# Fitting a nanobody to an AP2/ERF domain-containing protein

How do you grip a protein surface where greasy and charged groups sit side by side? Our target, an AP2/ERF domain-containing protein from Bacteroidota, poses that problem. Its strands display tryptophan, tyrosine and methionine, which favor burial, close to acidic and basic groups that need polar partners if they are to give up their water.

Here is the target: MQEIWKNTEYQNIMISNFGDCYNTKTDRYIGHENMINCYKEISVKLNGKQHQVYPHRLVATAFIDNPNNKPFVDHIDGNGLNNNVSNLRWATKQENDRNRKLSKHNKLGIKGVSHRKSGKYRARIKVNGVEIYLGTYELLEDAIKARQKASQELFKEFQHTCDQRD

And here is our starting nanobody: QVQLQESGGGLVQAGGSLRLSCAASGSISSFRTIGWYRQAPGKEREFVAGILDTGSLLYADSVKGRFTISRDNDTVYLQMNSLKPEDTAVYYCAAVDKRDRYGTIENGYWGQGTQVTVSS

Computed backbone of the complex, before any changes:
């Protein structure tokens, strides 16, 4: 996929189809991970006040037609840090809520942990498109610890907070 | 040390064309960005067009479709077509070093500027 850049509605802010943000006034890439909601975000100044803006919405606005005026932008893979245009879609509230319910149902709000019919908990982690089985555990807490330990060892410190969300 | 030198400015009638050149004393591939800014009298300096280290081209909305940025080795060009009186400004070539990922353009390299005047 070729990298393409477009201006946004915010002065001096450009967005790419890969989800990168660039400030042309300061001539630098901008944006950071919000560790509370696990989205990328940027700060923009409007009328002297700082506002938080989400790159995933900027990408969708710039590159994805929204003829039905859907209010939300979903991350198809569930990773709020992956703002590639191919990972984004406009969504209704019902579609967005359904996507969130499926995530919660899958792991009780814990990424990479699922509840088995046997009453046990399965932990797994996906690395470079490959799913790695970490174990099946009697206690939910043990499955969570296994997943968190694997995430820390494979992805370093930068992912452990966002891995606990969703 | 890197030096940037602009040329190609001048006086042109509205609707006309000019081509600006920016010669760099170092390799352009060592820059995170290189491109053009402009400043009209009484206004803040504004971005015009740039080339990222990825090769991607950036344009301000006010010039998109009229201006084309390009490079040939260590020279960056700005082809300006369909010029309007509001394009009148001093045009600066500017660059940010690739090693300065978080640096701002204020700490970058700047040319001395070339005047572009578009008469109505």
């Amino acid at each position: 996929m070729q990298e393409i850049w477009k201006n946004t509605e915010y002065q001096n802010i450009m967005i790419s189809n890969f989800g990168d943000c660039y400030n042309t006034k300061t001539d630098r890439y901008i944006g950071h991970e919000n560790m509370i909601n696990c989205y990328k975000e940027i700060s923009v100044k409007l009328n002297g006040k700082q506002h938080q803006v989400y790159p995933h919405r900027l990408v969708a606005t710039a590159f994805i037609d929204n003829p039905n005026n859907k209010p939300f932008v979903d991350h198809i893979d569930g990773n709020g840090l992956n703002n590639n245009v191919s990972n984004l879609r406009w969504a209704t509230k019902q579609e967005n809520d359904r996507n969130r319910k499926l995530s919660k149902h899958n792991k009780l709000g814990i990424k990479g942990v699922s509840h088995r019919k046997s009453g046990k908990y399965r932990a797994r982690i996906k690395v470079n498109g490959v799913e790695i089985y970490l174990g099946t555990y009697e206690l939910l807490e043990d499955a969570i610890k296994a997943r968190q330990k694997a995430s820390q060892e494979l992805f370093k410190e930068f992912q452990h907070t966002c891995d606990q969300r969703d | 040390q890197v030096q940037l030198q602009e040329s190609g400015g001048g006086l042109v009638q509205a609707g006309g064309s000019l081509r600006l050149s920016c010669a760099a004393s170092g390799s352009i591939s060592s820059f995170r960005t290189i491109g053009w800014y402009r400043q009209a009298p009484g206004k803040e300096r504004e971005f015009v067009a740039g080339i990222l280290d990825t090769g991607s081209l950036l344009y301000a909305d006010s010039v998109k479709g009229r201006f084309t940025i390009s490079r040939d080795n260590d020279t960056v060009y700005l082809q300006m077509n369909s010029l309007k009186p509001e394009d009148t400004a001093v045009y600066y070539c500017a660059a940010v070093d690739k090693r300065d990922r978080y640096g701002t353009i204020e700490n970058g390299y700047w040319g001395q500027g070339t005047q572009v005047t578009v008469s109505s």

Every structure we discuss is predicted, and every binding outcome is computed from those structures rather than measured. Residues are numbered sequentially along each chain, not by an antibody scheme.

In the starting model, the binder's CDR2 loop lays Leu52 and Leu58 against the target's Trp5 and Tyr22, while its Thr54 and Ser56 hydrogen-bond to target Glu3. CDR1 and CDR3 meet the target's stretch from Thr26 to Tyr29. The framework joins in too: Tyr37 and Phe47 contact target Thr24, Asp61 contacts target Asn7, and Glu44 forms a salt bridge with target Lys25. We build each mutant on the best design so far.

## CDR2 and the target's strands

Predicted affinity after Y59F stands above that of the starting design. This CDR2 residue hydrogen-bonds to target Asn7 through its backbone, and phenylalanine does so just as tyrosine does. The substitution removes only the ring's hydroxyl, and the contacts don't explain why that helps. We carry Phe59 forward.

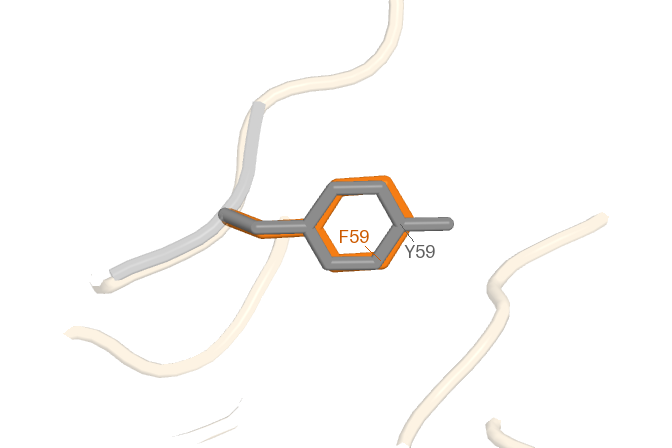
Y59F is shown with the old side chain in gray and the new one in orange; target residues, blue in these close-ups, are too distant to be drawn here. The close-ups each come from a single predicted structure, whose polar contacts are dashed; the text counts only contacts that most of the models share.

Next door we make L58I, and the computed outcome for binding is a steep decline. The binder's Leu58 nestles against Trp5, Met14 and Tyr22 of the target, whereas the isoleucine mutant has no dependable binding pose. The two side chains are isomers, so this is probably a matter of shape: isoleucine branches closer to the backbone and may fit the patch less well. We keep leucine.

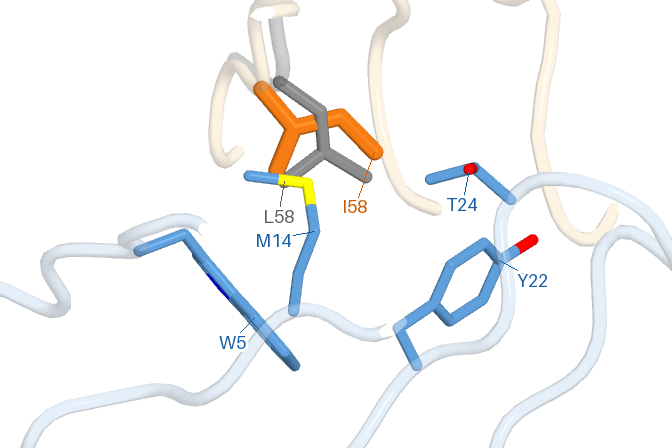
L58I is shown with target Trp5, Met14, Tyr22 and Thr24.

## Along the target from Thr26 to Tyr29

Now we model G103N, in CDR3, and it appears to impair binding severely. Gly103 only grazes target Arg28, yet with asparagine the binder cannot be placed with confidence. Glycine allows backbone angles and close approaches that other residues find difficult, and the loop may depend on that. Glycine stays.

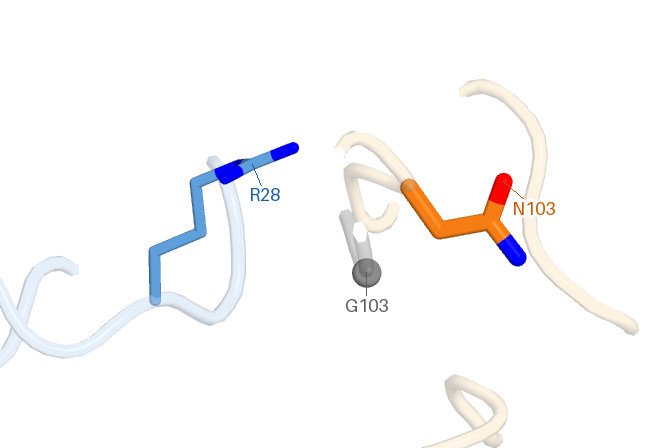
G103N appears beside target Arg28.

With D53W, predicted binding weakens sharply. Asp53, in CDR2, makes only glancing contact with target Tyr29. You might imagine a tryptophan stacking on that tyrosine, but no convincing complex emerges. Perhaps the indole is too bulky, or perhaps the aspartate helps shape its own loop. We retain Asp53.

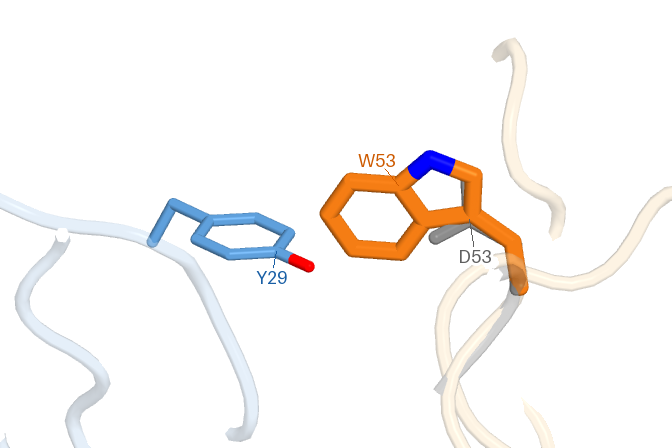
D53W is laid onto the earlier design's pose, near target Tyr29.

Modeled affinity after I105Y falls far below that of the best design so far. Ile105, in CDR3, rests against target Thr26 and Asp27, and its backbone hydrogen-bonds to the backbone of Thr26. With tyrosine, the pose becomes uncertain. A bond between backbones requires the chains to lie close together, and a long aromatic ring may get in the way. We leave isoleucine in place.

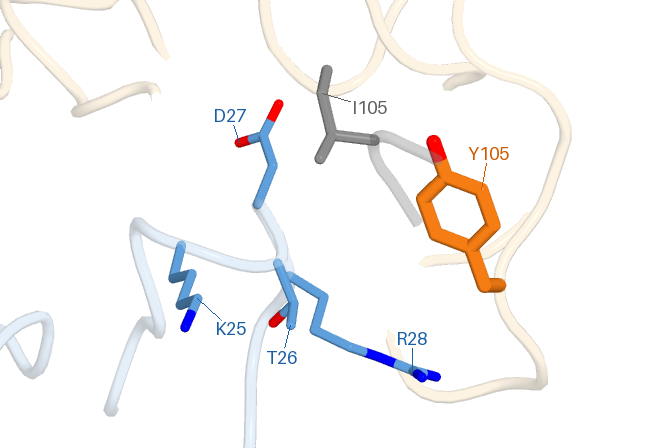
I105Y is overlaid on the earlier pose, with target Lys25, Thr26, Asp27 and Arg28.

## The hydrophobic patch and neighboring Glu3

Back in CDR2, we change the binder by L58W, and the predicted result is a large loss of binding. Leucine's packing against target Trp5, Met14 and Tyr22 gives way to no reliable arrangement. Tryptophan offers more hydrophobic surface, but that is useful only if it fits, and a broad, rigid ring probably does not fit here. We set this mutant aside.

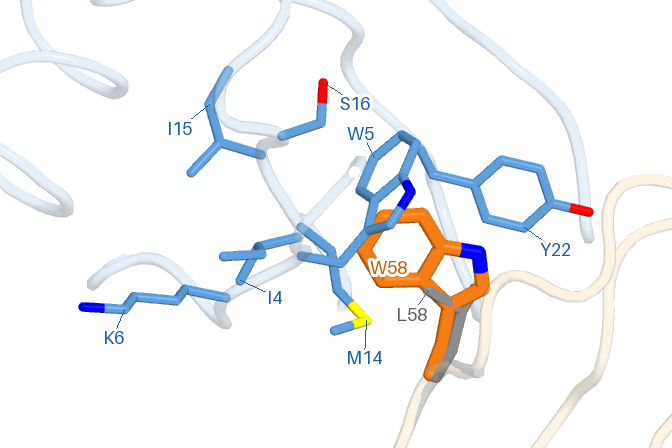
L58W is superimposed on the earlier pose, among target Ile4, Trp5, Lys6, Met14, Ile15, Ser16 and Tyr22.

What we model next is S56H, and it appears to weaken binding greatly. Ser56 of CDR2 hydrogen-bonds to target Glu3, a natural pairing of hydroxyl and carboxylate. Histidine can donate a hydrogen bond too, but this mutant has no well-defined pose. Its donor sits farther out on a bulky ring, which may spoil the geometry. Serine remains.

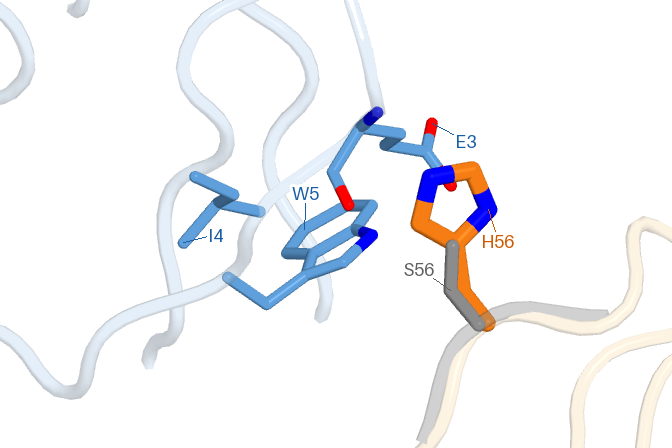
S56H is placed on the earlier pose, alongside target Glu3, Ile4 and Trp5.

With L58S, computed binding drops a long way. Here a small polar group replaces the leucine that covers target Trp5, Met14 and Tyr22, and the prediction no longer settles on a complex. The likely cost is lost hydrophobic packing. An isomer, a larger residue and a smaller one all fare much worse, so we stay with Leu58.

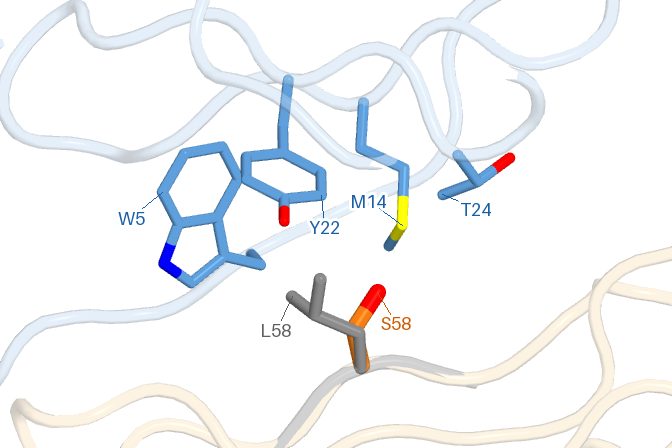
L58S is laid onto the earlier pose, facing target Trp5, Met14, Tyr22 and Thr24.

## CDR3 and CDR1 around the target's Arg28

After Y102D, predicted affinity rises above that of the best design so far. In the starting model, the backbone of this CDR3 residue hydrogen-bonds to target Arg28, but in the Y59F design Tyr102 holds no consistent contact. Aspartate brushes Arg28, and elsewhere the binder's Arg32 regains the packing against target Arg28 and Tyr29 seen in the starting model.

A negative charge near an arginine could be favorable, although we see no salt bridge. The benefit might also be indirect, through the seating of Arg32. We carry Asp102 forward with Phe59.

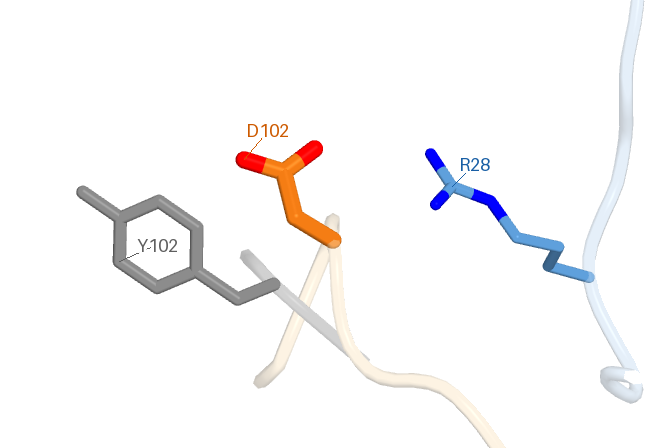
Y102D is shown with target Arg28.

On this new background we make G103N again, and the modeled outcome is a severe decline. Gly103 now lightly touches target Asp27 and Arg28, while asparagine again leaves the binder's position in doubt. Seeing this with either tyrosine or aspartate next door strengthens the inference that the loop needs glycine's flexibility or small size. We keep Gly103.

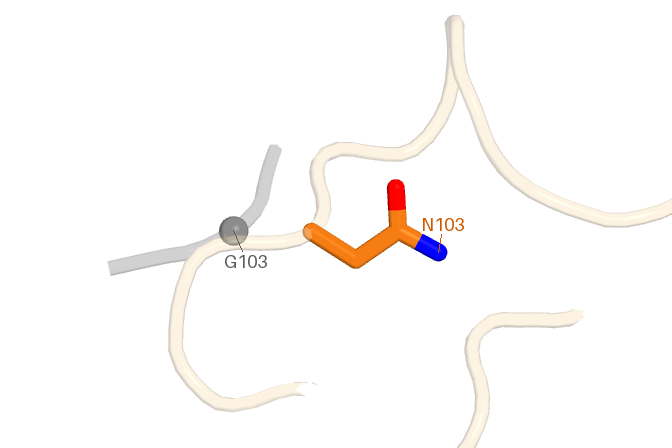
G103N is shown with no target residue near enough to draw.

Turning to CDR1, we model R32Y, which appears to damage binding badly. The binder's Arg32 hydrogen-bonds to the backbone of target Asp27 and lies against Arg28 and Tyr29. The tyrosine mutant yields no trustworthy pose. Arginine combines a flexible stalk with a flat, hydrogen-donating tip, and a stiffer tyrosine probably cannot do both the packing and the bonding here. Arginine stays.

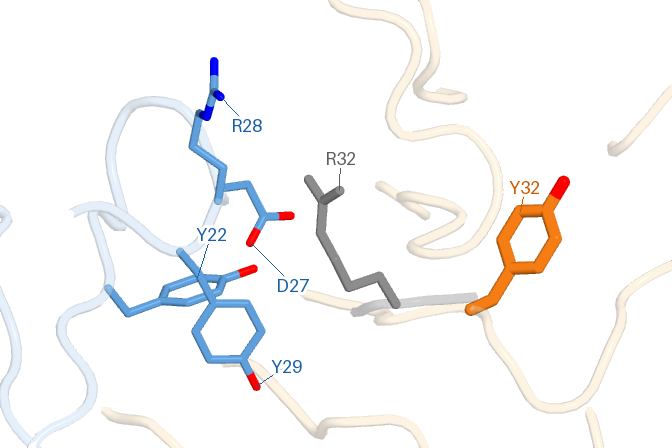
R32Y is overlaid on the earlier pose, with target Tyr22, Asp27, Arg28 and Tyr29.

## The target's loop residues Glu3 and Thr26

With S56Y, binding is predicted to weaken drastically. In the best design so far, Ser56 both hydrogen-bonds to target Glu3 and packs against it. Tyrosine preserves a hydroxyl, but carries it at the far end of a ring, and we get no confident placement. The hydroxyl's position, or the room around it, seems to matter. We keep serine.

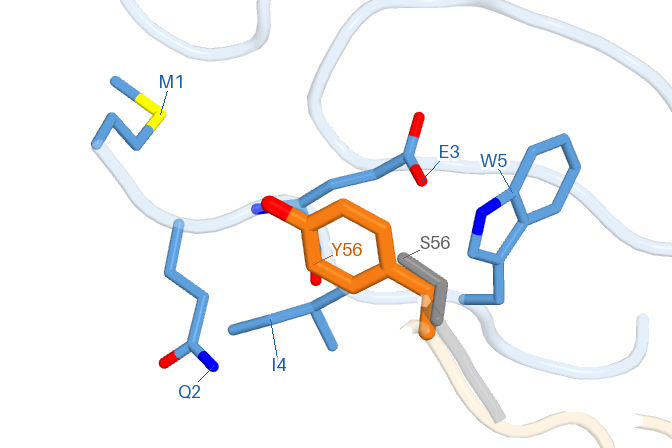
S56Y is set on the earlier pose, beside target Met1, Gln2, Glu3, Ile4 and Trp5.

Computed affinity after T104S stands far below that of the best design so far. This time we have a pose to inspect: Thr104 of CDR3 packs against target Thr26, whereas serine scarcely reaches it. The difference is a single methyl group. That methyl probably supplies the packing, and threonine's branching may also steady the loop, which could account for so large an effect. Thr104 is retained.

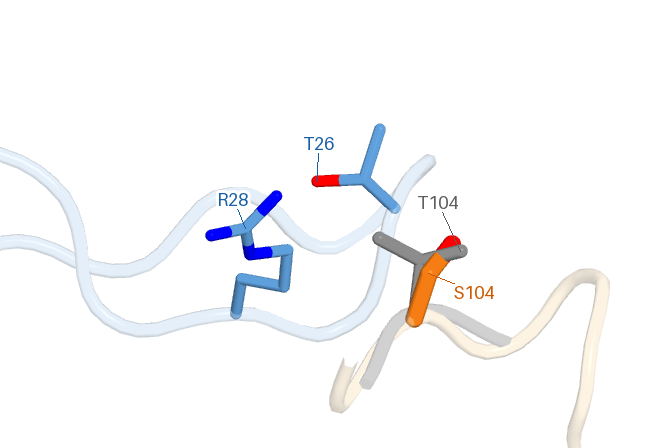
T104S appears with target Thr26 and Arg28.

We now introduce S56R, and the expected outcome for binding is a major decline. On paper, arginine could exchange serine's hydrogen bond and packing with target Glu3 for a salt bridge, but the model finds no secure way to dock it. Histidine, tyrosine and arginine differ chemically, yet all are much larger than serine, so limited space is the simplest inference. Ser56 stays.

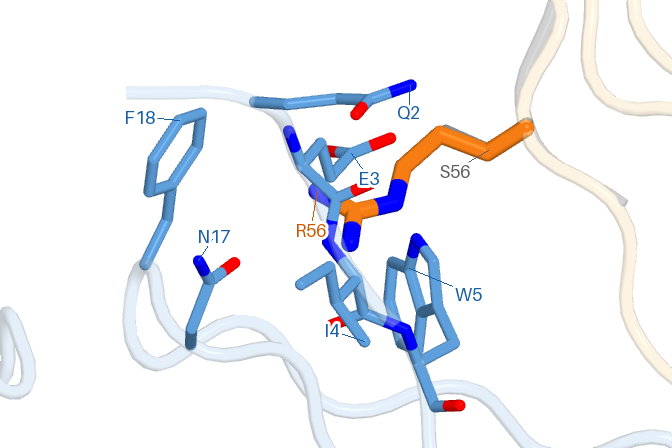
S56R is superimposed on the earlier pose, with target Gln2, Glu3, Ile4, Trp5, Asn17 and Phe18.

## CDR1 and the target's Asp27

Here we model T33S, and it appears to enhance binding. Thr33 of CDR1 hydrogen-bonds to target Asp27 in the starting model, but in the best design so far it only packs against that residue. Serine makes the hydrogen bond again, perhaps because its hydroxyl turns more freely without the neighboring methyl.

Compare position 104: the same chemical change has the opposite predicted effect where it loses packing and gains no hydrogen bond. We carry Ser33 forward.

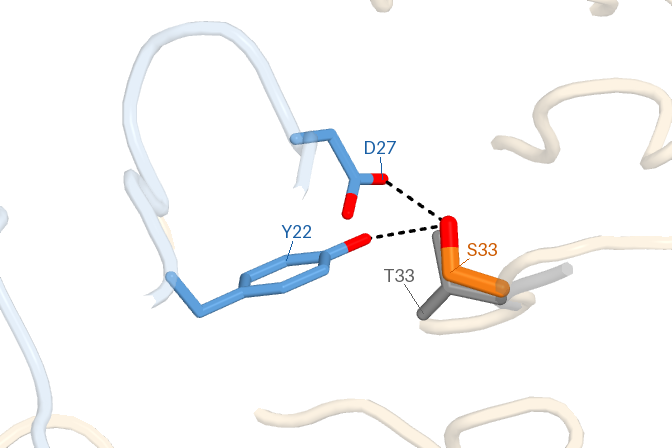
T33S is shown with target Tyr22 and Asp27.

With R32Y, now made beside Ser33, predicted binding weakens greatly. Arg32 in the parent design still bonds to the backbone of target Asp27 and leans on Arg28 and Tyr29, and tyrosine again leaves the complex unresolved. A smaller neighbor does not rescue the substitution, which suggests that arginine's own contacts matter. We keep Arg32.

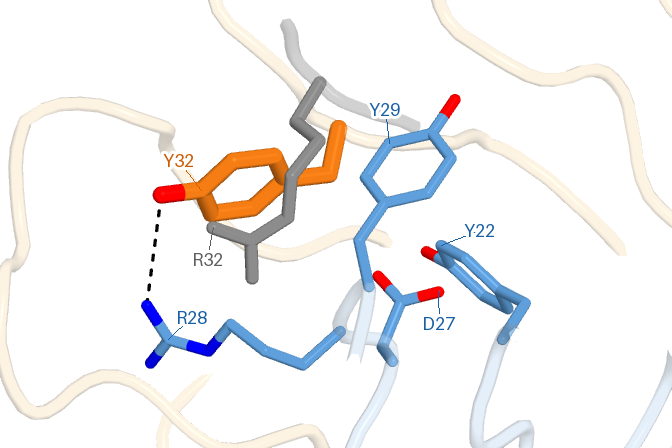
R32Y appears among target Tyr22, Asp27, Arg28 and Tyr29.

## The interface as a whole

The best design overall is T33S/Y59F/Y102D, with this sequence: QVQLQESGGGLVQAGGSLRLSCAASGSISSFRSIGWYRQAPGKEREFVAGILDTGSLLFADSVKGRFTISRDNDTVYLQMNSLKPEDTAVYYCAAVDKRDRDGTIENGYWGQGTQVTVSS

It is predicted to bind far better than the starting nanobody, although confidence in its modeled interface is only moderate.

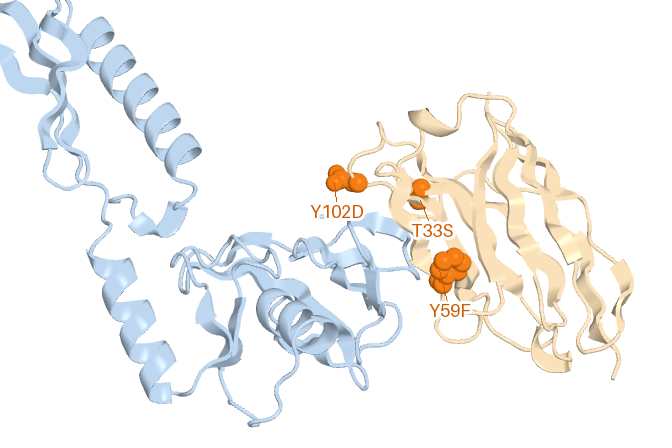
The whole final complex has the target in pale blue and the binder in pale orange, with the side chains changed by T33S/Y59F/Y102D as orange spheres.

So what does this target want? The predictions favor leucines at binder positions 52 and 58 over the target's Trp5 and Tyr22, with Leu58 also covering Met14. They favor small hydroxyl side chains facing the acids: Thr54 and Ser56 at target Glu3, and Ser33 at target Asp27. Along the target's Thr26 to Tyr29, they favor a long, flexible donor in Arg32 and compact, branched packing from Val96, Thr104 and Ile105.

The binder's framework supports all this, with aromatic Tyr37 and Phe47 at target Thr24 and polar Asp61 at target Asn7. For these residues, as for Leu52, Thr54 and Val96, we have modeled contacts but no substitutions to judge by. Phenylalanine at 59 and aspartate at 102 are each preferred to tyrosine, though neither side chain makes much contact with the target.

The predictions argue against bulk at binder position 56, against reshaping Leu58 or trimming Thr104, and against tyrosine at 32 or 105. They also disfavor tryptophan for Asp53 and asparagine for Gly103, so a residue that hardly meets the target is not necessarily free to change.